# Mutations in an antibody Fv against the chaperone SycE

The target was the type III secretion chaperone SycE from Chlamydiia.

Target sequence: MIIEQDLKKLFQKLDHDQVLHLEVNENELEIKVFDGASKIFLTTRIYNGDNFIPKSVRNGIARKAPWSRASIKTFLSVNENQYRVDLNYLGLLQQMNAQSFALLMEDFARLAYGWRVYLDEQDQNDLIHVRV

Starting Fv, with heavy (HC) and light (LC) chains each numbered sequentially: VH: QVQLVQSGAEVKKPGASVKVSCKAFGYTFNIYYMHWVRQAPGQGLEWVGWIFFGDGSTRYAQKFQGRVTMTRDTSISTAYMELSRLRSDDTAVYYCAREELFDPEGLGSWGQGTMVTVSS VL: DIQMTQSPSSVSASVGDRVTIACQASQYIENFLNWYQQRPGKAPQLLIYAADKLQSGVPSRFSGSGSGTDFTLTINSLQPEDFATYYCQQGYSSFSTFGGGTKLEIK

All structures and effects on binding described here came from prediction, not from laboratory measurement.

## Design 1: HC asparagine 30 to arginine

In the starting Fv, HC Asn30 only grazed target Tyr113. The predicted binding call for arginine was a gain, and this design became the running best.

HC Arg30 formed a salt bridge with target Glu121, probably because its long, positive side chain could reach the carboxylate. Other changes may have mattered too: HC Phe29 met target Tyr118, HC Tyr33 replaced HC Ser57 in hydrogen bonding to target Arg110, and HC Arg59 lost target Leu103 and Asp107.

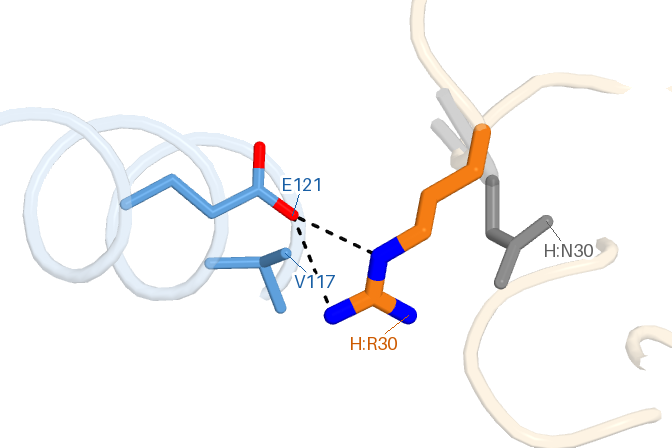
HC asparagine 30 to arginine, with the old binder laid onto the new pose, the old side chain gray, the new one orange, and target Val117 and Glu121 blue. These views use one predicted model apiece and draw its polar contacts as dashes; a bond that most other predictions lack is treated as absent in the text.

## Design 2: HC glutamate 99 to asparagine

HC Glu99 made a salt bridge with target Arg69. The asparagine variant was predicted to bind worse, so glutamate stayed.

HC Asn99 found no lasting partner and the pose shifted, costing HC Leu101 and Phe102 some packing despite new contacts elsewhere. The charge pair had probably anchored this loop in a way that a shorter, neutral amide could not.

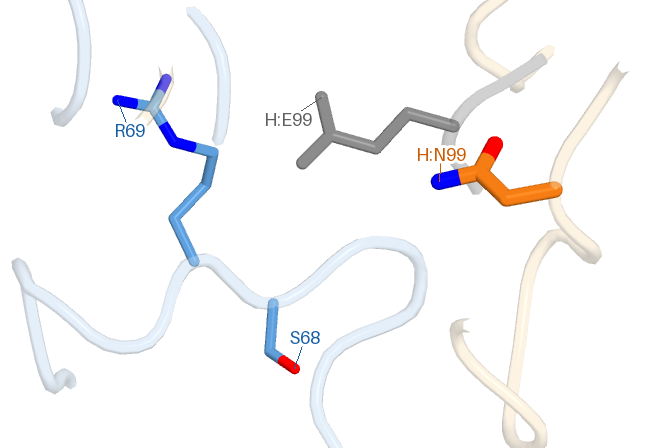
HC glutamate 99 to asparagine, with target Ser68 and Arg69.

## Design 3: LC phenylalanine 32 to histidine

LC Phe32 rested against target Ala70 and Ser71. Mutation to histidine left the modelled complex about as stable as before and was not kept.

LC His32 held on to Ala70 but lost Ser71, while LC Tyr92 also reached Ala70. A smaller, more polar ring seemed adequate against this target loop.

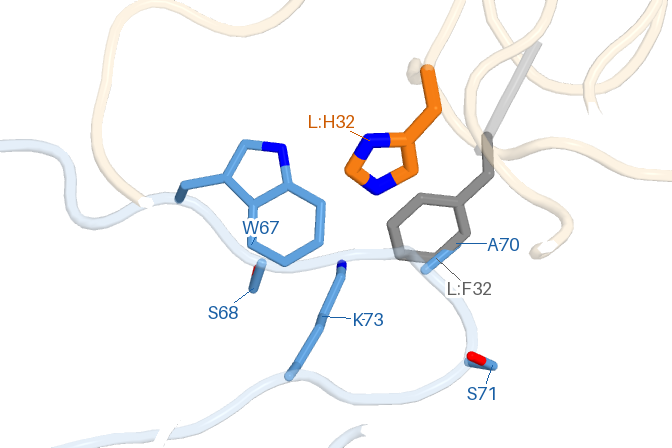
LC phenylalanine 32 to histidine, with target Trp67, Ser68, Ala70, Ser71 and Lys73.

## Design 4: HC tryptophan 50 to valine

HC Trp50 lay against target Arg110. The computed binding call for valine was a large loss, and tryptophan was retained.

HC Val50 made no consistent contact, and HC Tyr33 lost its hydrogen bond to Arg110. New contacts from HC Ser57 and Glu105 did not compensate. The broad indole probably both covered the arginine and supported nearby binder side chains, which valine was too small to do.

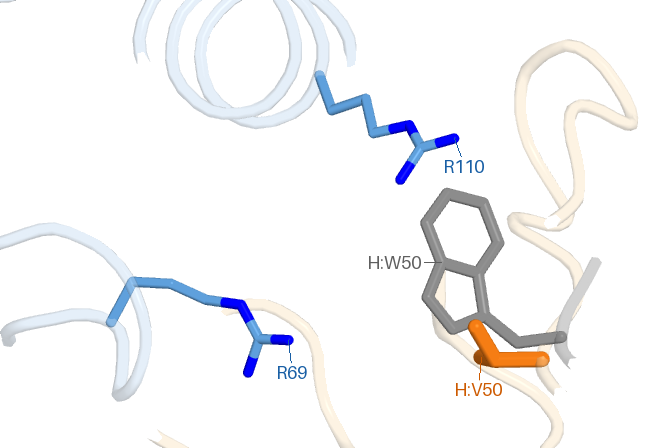
HC tryptophan 50 to valine, with target Arg69 and Arg110.

## Design 5: HC tyrosine 33 to tryptophan

HC Tyr33 packed against target Arg69 and Arg110 and hydrogen bonded to the latter. The tryptophan variant was expected to bind far worse and was dropped.

No reliable pose emerged, so new contacts could not be assigned. Tryptophan lacks the hydroxyl and may have been too bulky to fit beside the two arginines.

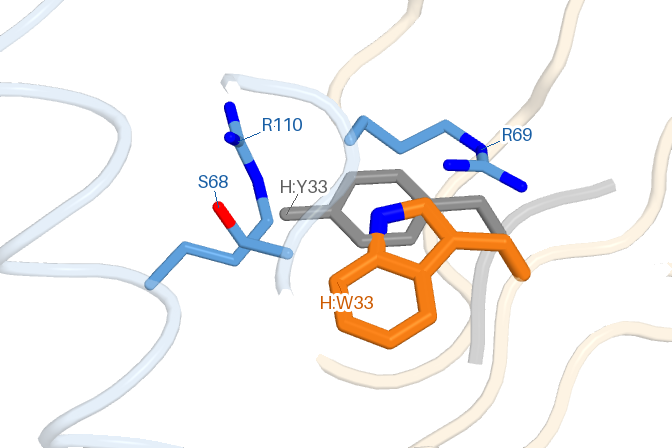
HC tyrosine 33 to tryptophan, with target Ser68, Arg69 and Arg110.

## Design 6: HC aspartate 55 to leucine

HC Asp55 had no persistent contact with the target. Leucine stabilized the predicted complex and joined HC Arg30 in the running best.

HC Leu55 settled against target Arg110 and Tyr113. A nonpolar side chain probably suited the arginine's aliphatic stem and the tyrosine ring better than a strongly hydrated carboxylate did. Elsewhere, HC Phe102 gained target Gly114 and LC Tyr92 gained target Ala70, while HC Phe29 left target Tyr118 and HC Arg30 lost its salt bridge.

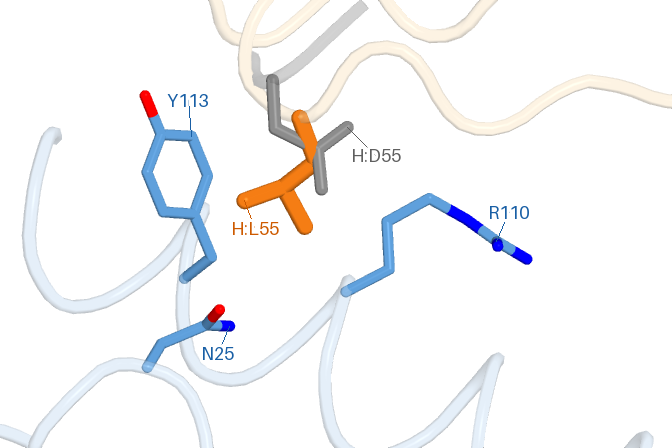
HC aspartate 55 to leucine, with target Asn25, Arg110 and Tyr113.

## Design 7: HC arginine 30 to asparagine

In the running best, HC Arg30 now only brushed target Tyr113. The predicted call for restoring asparagine was essentially no change in binding, so arginine remained.

HC Asn30 made the same faint contact. With the bridge to target Glu121 already gone, arginine's earlier advantage had apparently faded, suggesting that its value depended on the surrounding sequence.

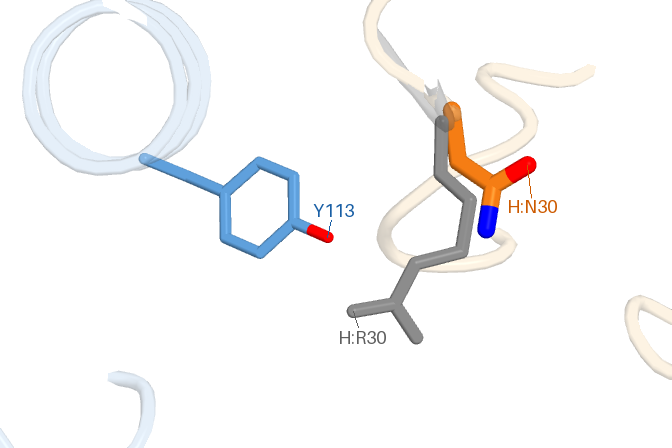
HC arginine 30 to asparagine, with target Tyr113.

## Design 8: HC glutamate 105 to arginine

HC Glu105 had no regular partner on the target. The arginine variant was predicted to bind about equally and was not adopted.

HC Arg105 found no partner either, although HC Leu101 lost target Gly114. The charge reversal was probably tolerated because neither side chain engaged the target.

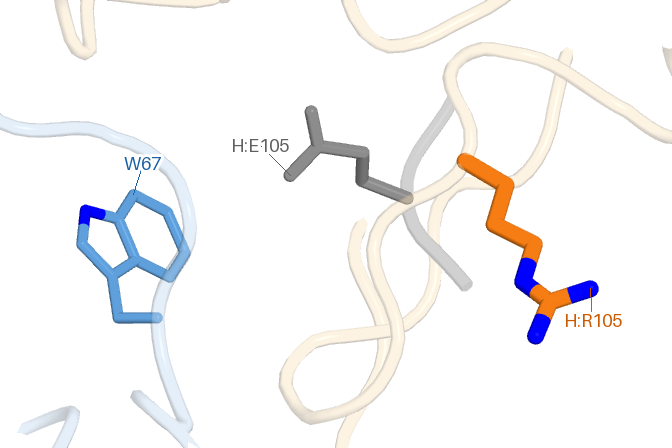
HC glutamate 105 to arginine, with target Trp67.

## Design 9: LC serine 94 to glutamine

LC Ser94 lightly touched target Arg69, Asp107 and Arg110. Glutamine left the computed stability of the complex roughly unchanged, and the running best stood.

LC Gln94 packed against Asp107 and hydrogen bonded to it. These contacts brought no clear benefit, perhaps because the new bond merely replaced bonds to water.

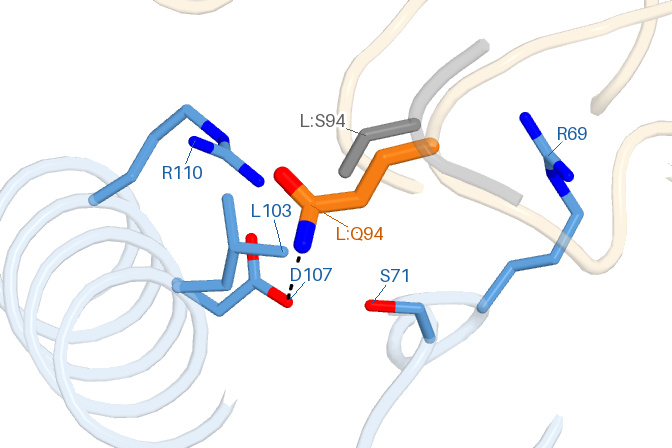
LC serine 94 to glutamine, with target Arg69, Ser71, Leu103, Asp107 and Arg110.

## Design 10: HC tyrosine 33 to glycine

HC Tyr33 still lay against target Arg69 and Arg110 with its hydrogen bond intact. The modelled binding call for glycine was a loss, so tyrosine stayed.

HC Gly33 kept none of those contacts, and HC Leu101 and Phe102 lost packing around target Gly114 and Trp115. The penalty was smaller than with tryptophan, suggesting that a gap was easier to accommodate here than an oversized ring.

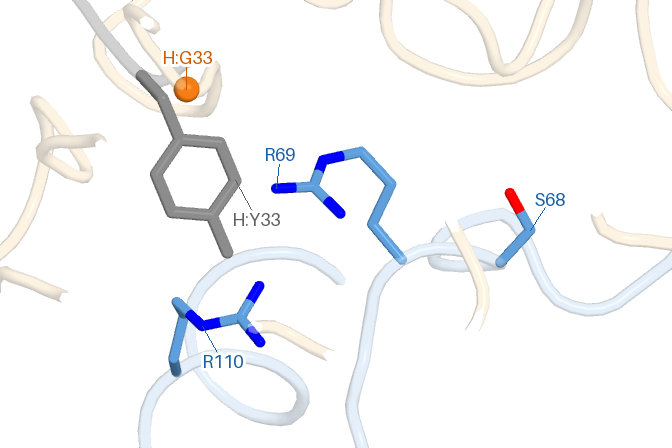
HC tyrosine 33 to glycine, with target Ser68, Arg69 and Arg110.

## Design 11: HC phenylalanine 52 to glycine

HC Phe52 pressed against target Arg110 and Tyr113. The glycine variant was predicted to bind much worse and was discarded.

The binder could not be placed with confidence. Removing the ring probably left a hole in the central packing, and glycine may also have loosened the loop.

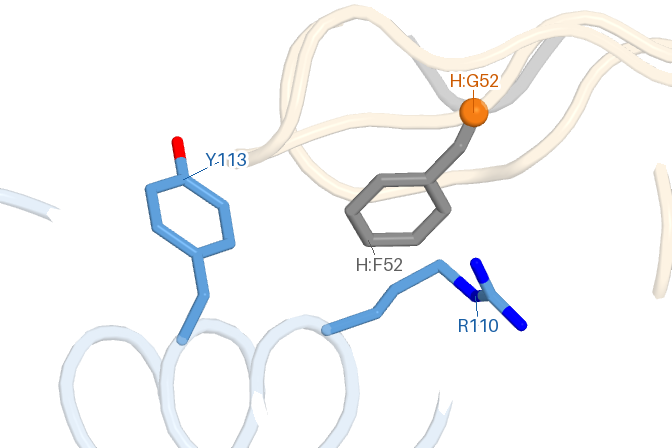
HC phenylalanine 52 to glycine, laid onto the earlier design's pose, with target Arg110 and Tyr113.

## Design 12: HC glycine 54 to phenylalanine

HC Gly54 just skimmed target Tyr113. Phenylalanine strongly destabilized the predicted complex, so glycine was retained.

The pose was too uncertain for contacts to explain the result. The ring may have crowded the target helix, or the loop may have needed a backbone shape that favors glycine.

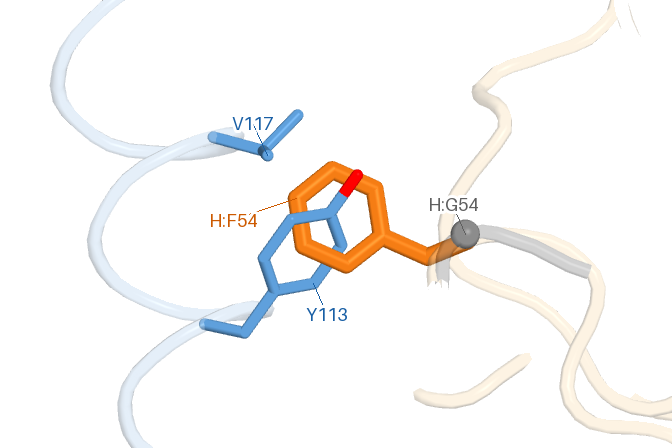
HC glycine 54 to phenylalanine, laid onto the earlier design's pose, with target Tyr113 and Val117.

## Design 13: HC phenylalanine 53 to proline and LC serine 94 to arginine

HC Phe53 had no stable target contact, and LC Ser94 only grazed target Arg69, Asp107 and Arg110. The predicted binding call for proline and arginine together was a gain, and both entered the running best.

HC Pro53 also stayed off the target, whereas LC Arg94 formed a salt bridge with Asp107 and lay against target Ser71 and Leu103. HC Thr28 replaced HC Phe29 against target Glu121 and hydrogen bonded to it, HC Arg30 met target Val117, and HC Trp50 lost Arg110.

The charge pair may have supplied what neutral glutamine had not, and proline may have stiffened its loop. Neither mutation was tried alone, so neither could be given the credit.

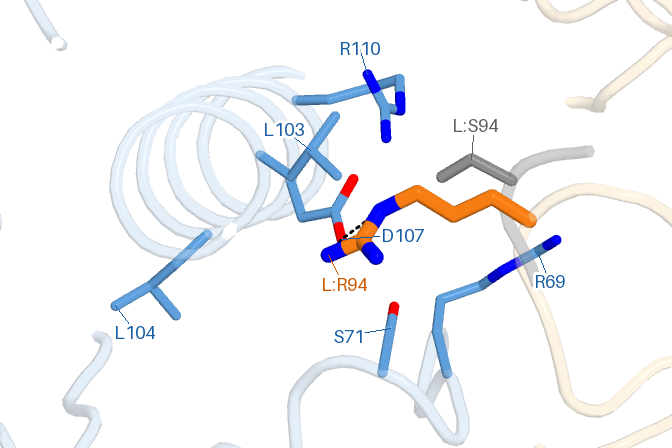
LC serine 94 to arginine, with target Arg69, Ser71, Leu103, Leu104, Asp107 and Arg110.

## Design 14: HC serine 57 to isoleucine

HC Ser57 made only glancing contact with target Arg110. The isoleucine variant was expected to bind worse and was not kept.

HC Ile57 added packing against target Glu106 and Arg110, so contacts alone did not explain the loss. It may have screened these charged residues from water without offering a polar partner.

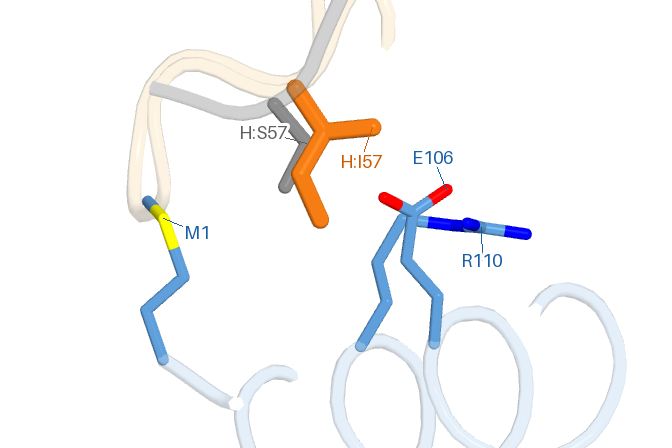
HC serine 57 to isoleucine, with target Met1, Glu106 and Arg110.

## The resulting Fv

Design 13 was the overall best, carrying HC Arg30, HC Pro53, HC Leu55 and LC Arg94. Its interface was modelled with confidence, and its predicted binding was far better than that of the starting Fv.

Final sequence: VH: QVQLVQSGAEVKKPGASVKVSCKAFGYTFRIYYMHWVRQAPGQGLEWVGWIFPGLGSTRYAQKFQGRVTMTRDTSISTAYMELSRLRSDDTAVYYCAREELFDPEGLGSWGQGTMVTVSS VL: DIQMTQSPSSVSASVGDRVTIACQASQYIENFLNWYQQRPGKAPQLLIYAADKLQSGVPSRFSGSGSGTDFTLTINSLQPEDFATYYCQQGYSRFSTFGGGTKLEIK

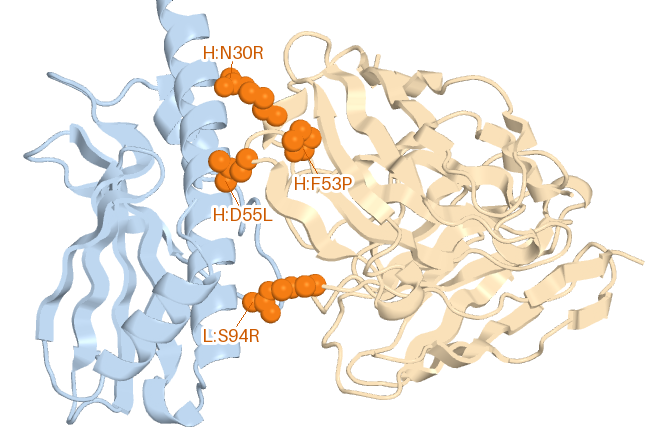
The whole final complex, with the target pale blue, the binder pale orange and side chains that differ from the start as orange spheres.

## What the predictions favored

The predictions favored aromatic and nonpolar packing around target Arg110 and Tyr113, from tyrosine at HC 33, phenylalanine at HC 52 and leucine at HC 55. Tryptophan was strongly preferred to valine at HC 50, although its direct contact later disappeared. HC Ile31, Leu101 and Phe102, never mutated, extended the packing to target Tyr118.

Around this core, the favored design paired opposite charges: HC Glu99 with target Arg69, and LC Arg94, tested only alongside HC Pro53, with target Asp107. Salt bridges from HC Arg59 to target Glu106 and from LC Glu30 to target Lys73 were present but untested. LC 32, HC 105 and, once HC Leu55 was in place, HC 30 tolerated the alternatives tried.

The predictions argued against shrinking the central aromatics, enlarging HC Tyr33 or Gly54, neutralizing HC Glu99, or placing a branched nonpolar residue at HC 57.